Interviewer: The target is the circadian clock protein KaiB from Chitinophagaceae bacterium: MKKKDSDSSSSPVPPPGSARLVLKLYITGSSLNSMRSISNLREICEEHFPGRYSLQVIDVYQQPEVASKEQIVALPLLIKKSPGAERRLIGDMSDRAKVLHVLST

The starting nanobody, numbered sequentially, is: QVKLEESGGGLVQAGGSLRLSCAASGRTFSIGIMGWFRQTPGKERELVAAIRWGDGITHYADSVKGRFTISRDNAKSTVYLQMNSLKPEDTAVYYCAALLRLSNNDYWGPGTQVTVSS

This is the structural model for those sequences.
């Protein structure tokens, strides 16, 4: 669920060194499969890591130079940048167990 | 089968607002995700916004965040795109699209023109 409440909000900035996930999802905006991958990933993150992740969605047709630095060979592509070692997963994020494994390691 | 029909497009001055509607008919219980795409001649189609049918989780392209809002009305099987603070670069044909929950079948509306004059 998207958090839109501001009634009781306080310091929204996460402290340094927290286990906040930093995620990038590379898509092509011309494909409906991209819509599926975004939806699946956000569902998993909101269920298991509410308020503890950041997700940047990058449309490779709209930002090709940003995407070229990642040596992308297939889309959609999830990259977990941190914490820990960088992990990658290609596909539409429909395999929840596999996505959770990538996000948790 | 799902059929999609867009409405609400038109001509608007920069800074103005429009609300697009997309009514779904047919086997609407099968829909998993709906969204809006846009395209200008000679450019690749861009995903603008998407909403998950069941729980309402949304996504927005960076270019429209804070200005556009996607929403749904379950009783009418309809999604909306509220477009505020419109800019000339928002001029495009806007397409509604739907993905089914359990298949790779996709459905597109015929599109509606949005023109933002300066």
């Amino acid at each position: 669920m998207k958090k839109k409440d501001s009634d009781s909000s306080s310091s929204p900035v996460p402290p340094p060194g927290s286990a906040r996930l930093v995620l990038k999802l590379y898509i092509t905006g011309s494909s409906l499969n991209s819509m599926r991958s975004i939806s699946n990933l956000r569902e998993i993150c909101e269920e298991h890591f509410p308020g503890r992740y950041s997700l940047q969605v990058i449309d490779v047709y709209q930002q090709p130079e940003v995407a070229s630095k990642e040596q992308i060979v297939a889309l959609p592509l999830l990259i977990k940048k941190s914490p820990g070692a960088e992990r990658r997963l290609i596909g539409d994020m429909s395999d929840r167990a596999k996505v959770l494994h990538v996000l948790s390691t | 089968q799902v059929k999609l029909e867009e409405s609400g497009g038109g001509l608007v001055q920069a800074g103005g607002s429009l609300r697009l509607s997309c009514a779904a008919s047919g086997r609407t219980f099968s829909i998993g995700i709906m969204g809006w795409f846009r395209q200008t001649p000679g450019k690749e189609r861009e995903l603008v916004a998407a909403i998950r049918w069941g729980d309402g989780i949304t996504h927005y392209a960076d270019s429209v965040k804070g200005r556009f809002t996607i929403s749904r009305d379950n009783a009418k099987s309809t999604v909306y795109l509220q477009m505020n603070s419109l800019k000339p670069e928002d001029t495009a044909v806007y397409y509604c699209a739907a993905l089914l929950r359990l298949s790779n079948n996709d459905y597109w509306g015929p599109g509606t023109q949005v023109t933002v004059s300066s």

Designer: All structures and effects here are computed predictions; none comes from a binding measurement.

Interviewer: Is binding worse or better with the binder mutations T58L and L99R?

Designer: Far worse, the prediction says, with no reliable pose. In CDR2, Thr58 only grazes the target's Arg42, while Leu99 in CDR3 packs against its Leu32, Met35 and Arg36. Arginine there may be repelled by Arg36, though either mutation could be responsible.

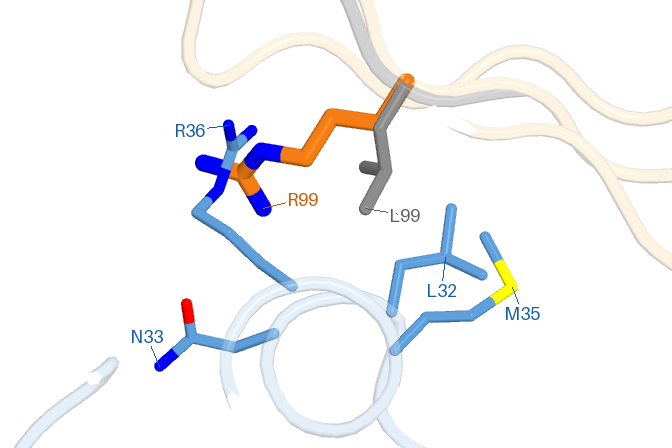
L99R near target Leu32, Met35 and Arg36, with the old side chain gray, the new orange and target residues blue. Throughout, dashed lines are the polar contacts of just the one model drawn; the text follows the consensus of the predictions, so the two can differ.

Interviewer: True or false: G35Q with L99E weakens binding.

Designer: True, it is predicted to be much weaker, with no dependable pose. Glutamate might complement the target's Arg36, but it also puts charge beside oily Leu32. Glutamine adds bulk where CDR1's Gly35 brushes the target's Met35.

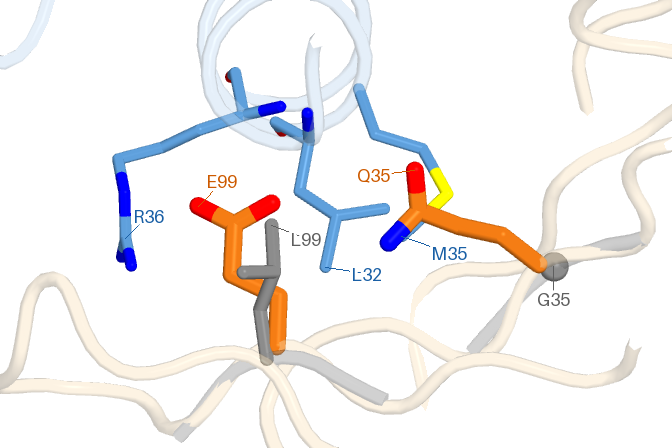
G35Q and L99E beside target Leu32, Met35 and Arg36.

Interviewer: In short, what is the expected effect of R101M?

Designer: It should diminish binding greatly, and no convincing pose emerges. Arg101 in CDR3 has no stable target contact, so the contacts don't explain this.

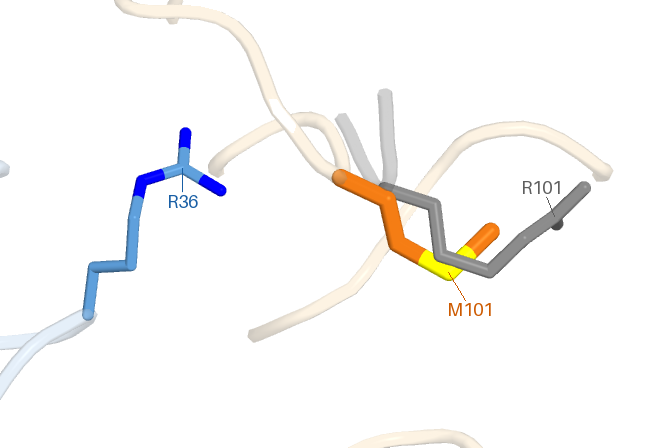
R101M with target Arg36.

Interviewer: Which direction does binding move with G35I?

Designer: Sharply downward in the prediction, leaving the pose uncertain. Glycine has no side chain, and I infer that the target's Met35 needs the room isoleucine would fill.

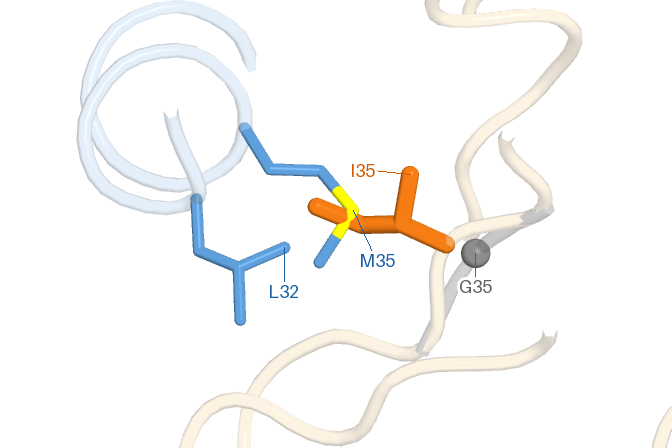
G35I near target Leu32 and Met35.

Interviewer: Are I57N and L99G together worse or better?

Designer: Predicted binding is far worse, without a credible pose. Ile57 in CDR2 rests against the target's Arg42, and Leu99 covers the patch around its Leu32. Both mutations remove hydrophobic surface, and I can't separate their effects.

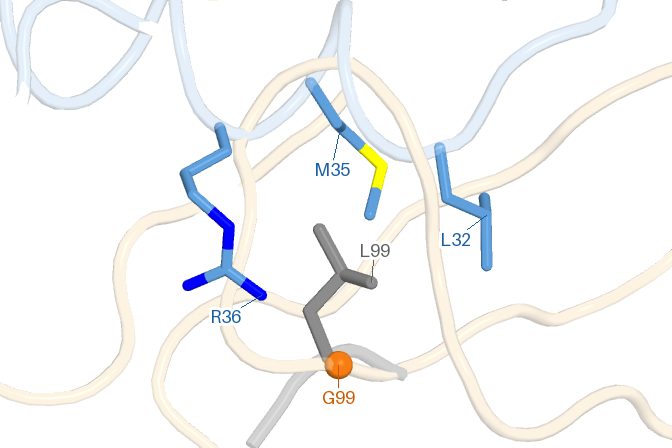
L99G with target Leu32, Met35 and Arg36.

Interviewer: True or false: L99T makes a weaker binder.

Designer: False, it is predicted to be much stronger and becomes the baseline. Threonine keeps leucine's contacts with the target's Leu32 and Arg36 but gives up Met35. The framework shifts too: Glu44 gains a backbone hydrogen bond to target Gln62, Arg45 packs against target Gly29 instead of Ser30, and Leu47 trades its hydrogen bond with Gly29 for packing on target Ile27. The smaller side chain may let the binder settle more comfortably.

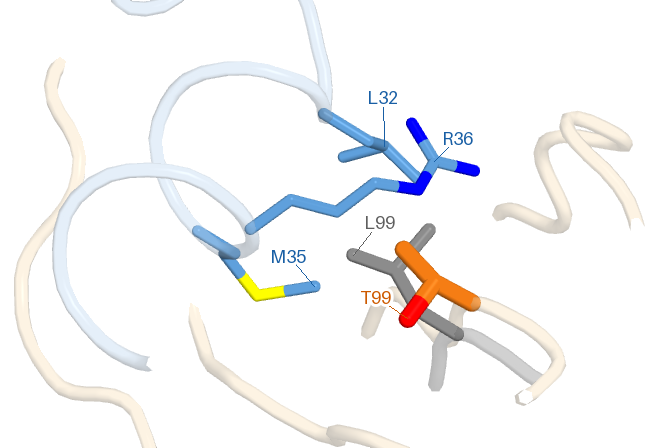
L99T beside target Leu32, Met35 and Arg36.

Interviewer: What should we expect from M34I on that baseline?

Designer: Greatly diminished binding is expected. Either residue at this CDR1 position only skims the target's Met35, but the binder's Asn104 loses its backbone hydrogen bond to target Arg36. This position usually faces a nanobody's core, so branching there might displace the loops.

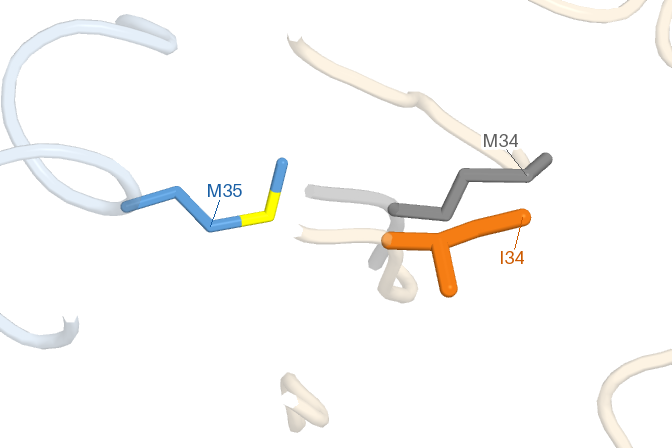
M34I with target Met35.

Interviewer: Which way does binding go with I33V and I57S?

Designer: Steeply downward, as modelled. Ile33 in CDR1 packs against the target's Met35, Arg36 and Ser39, and the shorter valine misses Arg36. Serine drops Ile57's faint contact with target Arg42. The binder's Arg52 also loses its hydrogen bond to Ser39 and salt bridge with Glu43, and Asn104 its bond to Arg36. I can't assign this to one mutation.

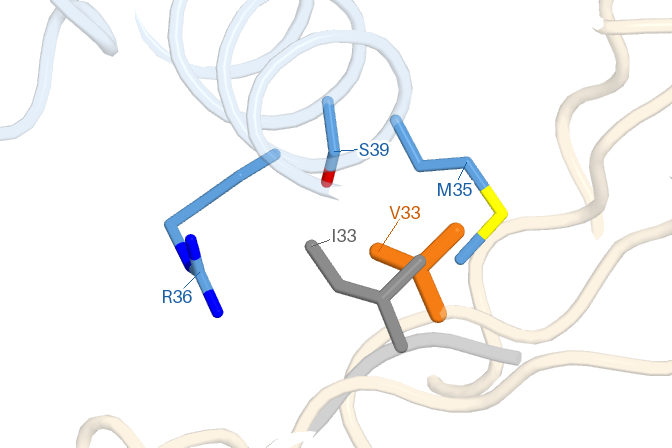
I33V near target Met35, Arg36 and Ser39.

Interviewer: Is binding worse or better with D106S?

Designer: Far worse, by prediction. Serine still packs against the target's Leu32, but lacks the charge for the salt bridge that Asp106 in CDR3 makes with target Arg36. The framework gains contacts with the target's Ser30 and Ser31 while losing those gained with L99T. The salt bridge probably helps hold the binder's orientation.

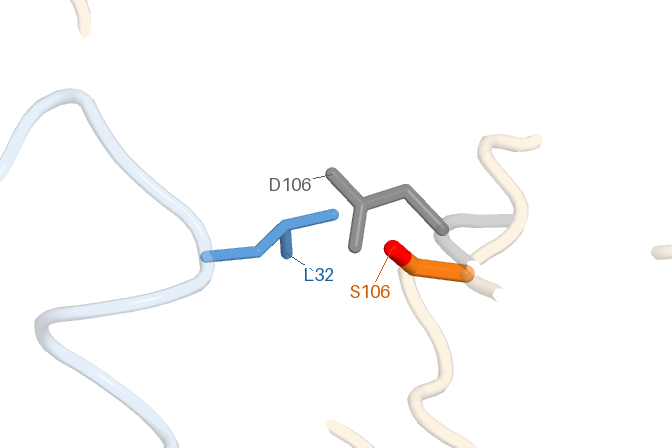
D106S beside target Leu32.

Interviewer: True or false: M34L with G35V weakens binding.

Designer: True, the predicted loss is large and the pose unresolved. Both original CDR1 residues lightly touch the target's Met35. Valine may crowd it, as I suspect isoleucine does, though Leu34 could contribute.

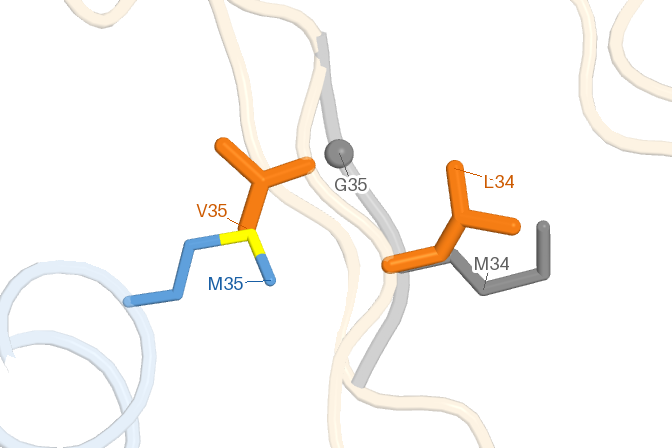
M34L and G35V with target Met35.

Interviewer: Briefly, what should T99R with D106S do?

Designer: They should reduce binding severely, and no trustworthy pose appears. Thr99 and Asp106 both contact the target's Leu32 and Arg36. The pair removes a negative charge and adds a positive one near Arg36, but D106S alone is already costly, so arginine's share is unclear.

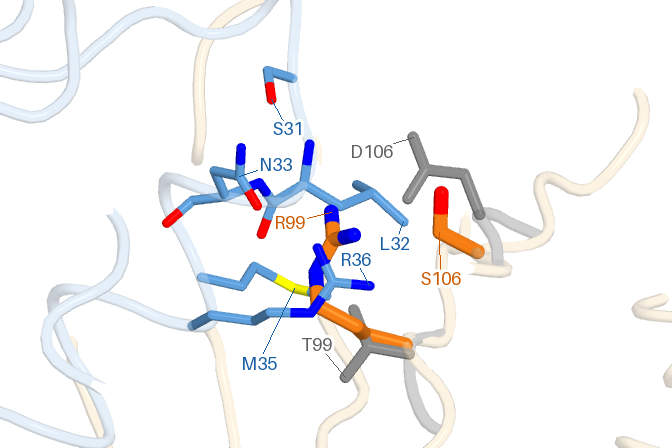
T99R and D106S near target Leu32, Met35 and Arg36.

Interviewer: Where does binding move with G35Q alone?

Designer: Far downward in the model, with no settled pose. Polar glutamine fares as poorly as oily isoleucine in place of Gly35, suggesting that size is the problem beside the target's Met35.

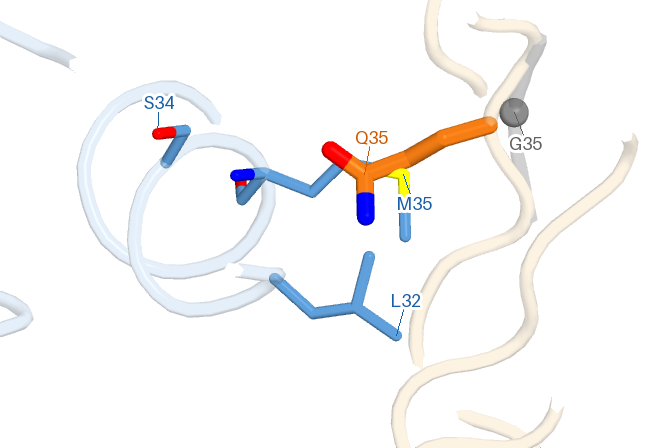
G35Q with target Leu32, Ser34 and Met35.

Interviewer: Worse or better with G35S and S103V?

Designer: Far worse, as computed, and the pose is unreliable. Even serine may be too large beside the target's Met35. However, valine also replaces CDR3's Ser103, which grazes target Arg36, so this trial can't establish that.

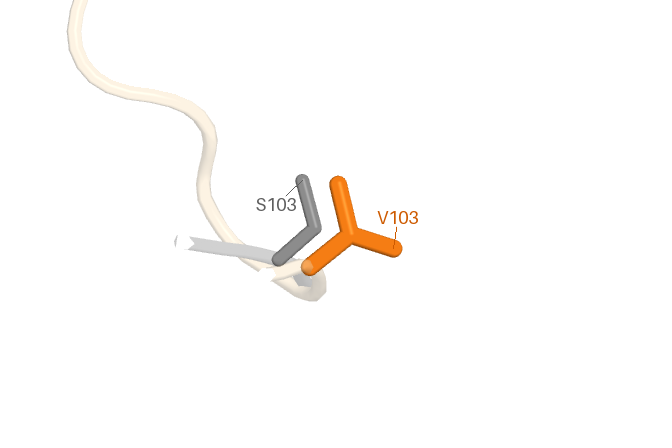
Close-up of S103V.

Interviewer: True or false: L102G with N104S makes a weaker binder.

Designer: False, predicted binding is stronger, and this becomes the baseline. Neither leucine nor glycine at 102 holds a target contact, and Ser104 keeps Asn104's backbone hydrogen bond to target Arg36. The contacts don't explain the gain; perhaps CDR3 adopts its bound shape more easily.

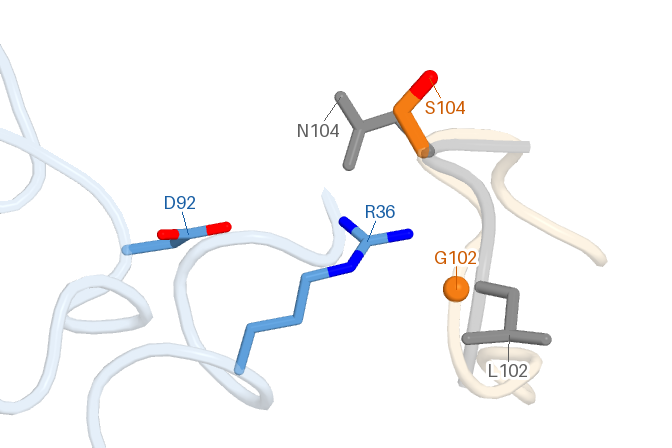
L102G and N104S with target Arg36 and Asp92.

Interviewer: What effect is expected from G54S?

Designer: Essentially none is expected, so the baseline stays. Neither glycine nor serine at this CDR2 position makes lasting contact with the target.

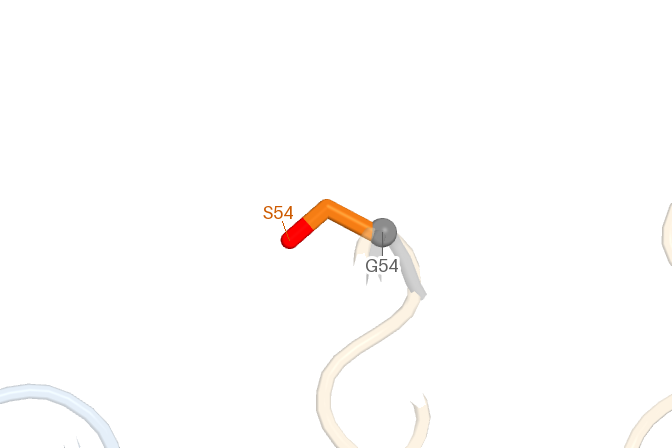
Close-up of G54S.

Interviewer: Which direction does binding take with I33V and R52Y?

Designer: Sharply downward, the model suggests, without a firm pose. Arg52 in CDR2 hydrogen-bonds to the target's Ser39, including its backbone, and packs against Glu43. Tyrosine lacks arginine's charge and multiple hydrogen-bond donors. Valine also shortens Ile33, which lies on the same helix, so either may matter.

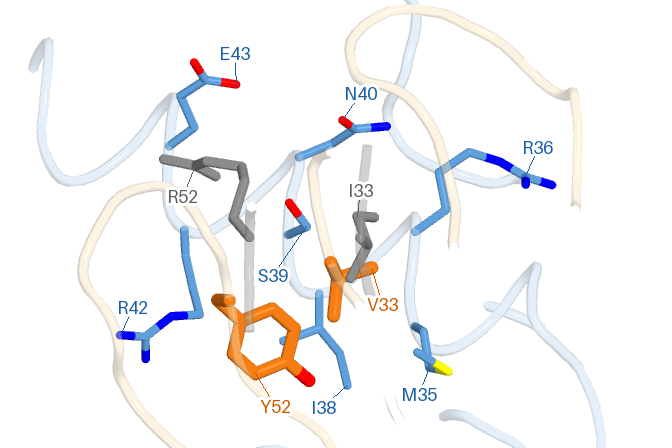
I33V and R52Y near target Met35, Arg36, Ser39 and Glu43.

Interviewer: Is binding worse or better with S104G and N105M?

Designer: Far worse in the prediction, with the pose in doubt. Ser104 and Asn105 both hydrogen-bond to the target's Arg36 through their backbones. New side chains could in principle keep those bonds, so I suspect a change in CDR3's shape.

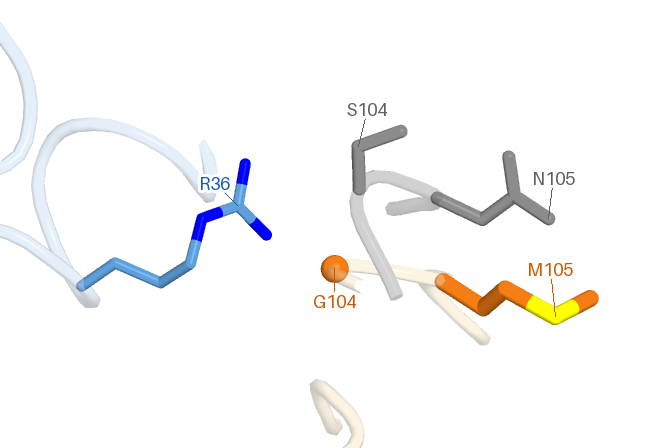
S104G and N105M with target Arg36.

Interviewer: True or false: N105W weakens binding.

Designer: True, it is expected to be much weaker, and no clear pose forms. Like methionine, tryptophan is larger and oilier than asparagine, and may disturb the loop that presents its backbone to the target's Arg36.

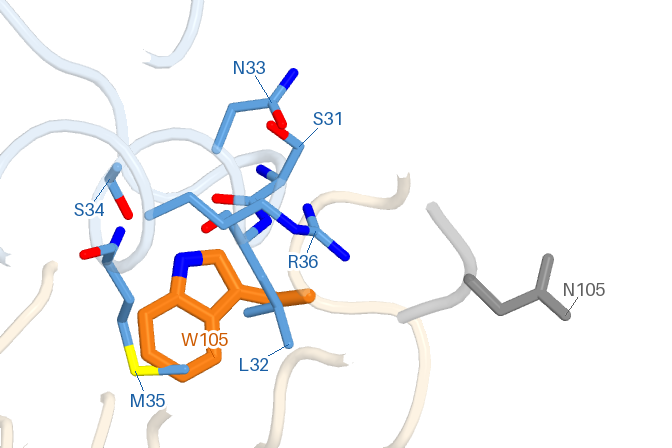
N105W near target Leu32, Met35 and Arg36.

Interviewer: What is the expected effect of G54S with I57S?

Designer: They are expected to enhance binding, and they are kept. Position 54 still has no steady contact, Ser57 gives up isoleucine's packing on target Arg42, and the binder's Arg52 stops packing on target Glu43. Those losses don't explain a gain. Since G54S alone changes little, I57S or the combination seems responsible, and I33V becomes the likelier culprit in its earlier pairing with I57S.

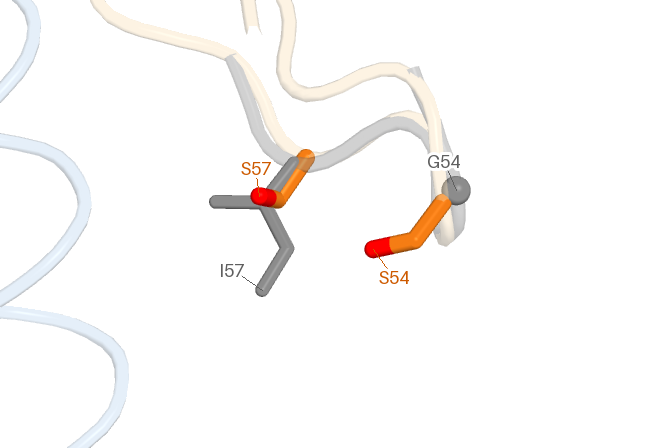
Close-up of G54S and I57S.

Interviewer: Which design is best overall?

Designer: This one, carrying G54S, I57S, L99T, L102G and N104S. It has a confident modelled interface and is predicted to bind far better than the start: QVKLEESGGGLVQAGGSLRLSCAASGRTFSIGIMGWFRQTPGKERELVAAIRWSDGSTHYADSVKGRFTISRDNAKSTVYLQMNSLKPEDTAVYYCAATLRGSSNDYWGPGTQVTVSS

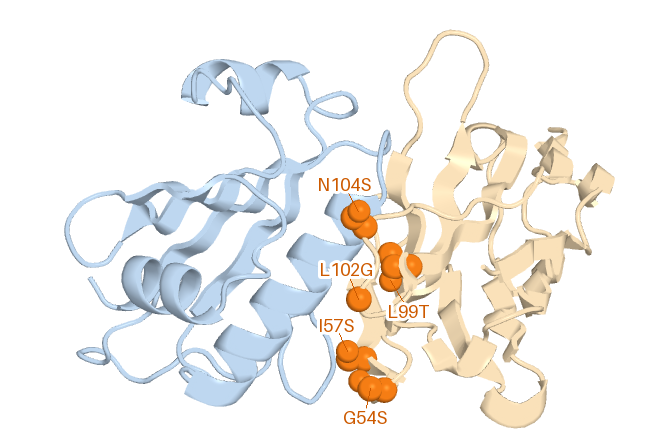
The final complex, with the target pale blue, the binder pale orange and the mutated side chains as orange spheres.

Interviewer: What does this target want from a binder?

Designer: The predictions favor hydrophobic cover for the target's Leu32 and Met35. The binder's Phe37, Ala97 and Trp108 meet Leu32, while Ile33, Phe37, Leu47 and Ala50 surround Met35. They also favor compact threonine at 99, against Leu32 and Arg36.

The target's Arg36 suits a negative partner, Asp106, plus backbone hydrogen bonds from Ser104 and Asn105. Further along that helix, the binder's Arg52 hydrogen-bonds to Ser39 and its His59 to Arg42. The framework's Glu44 and Glu46 meet the target loop around Gln62.

The predictions argue against enlarging the binder's Gly35, removing Asp106's charge or putting bulk at 105, and less conclusively against shortening Ile33 or placing a charge at 99. They also favor keeping Met34 and Arg101, although neither makes much contact with the target.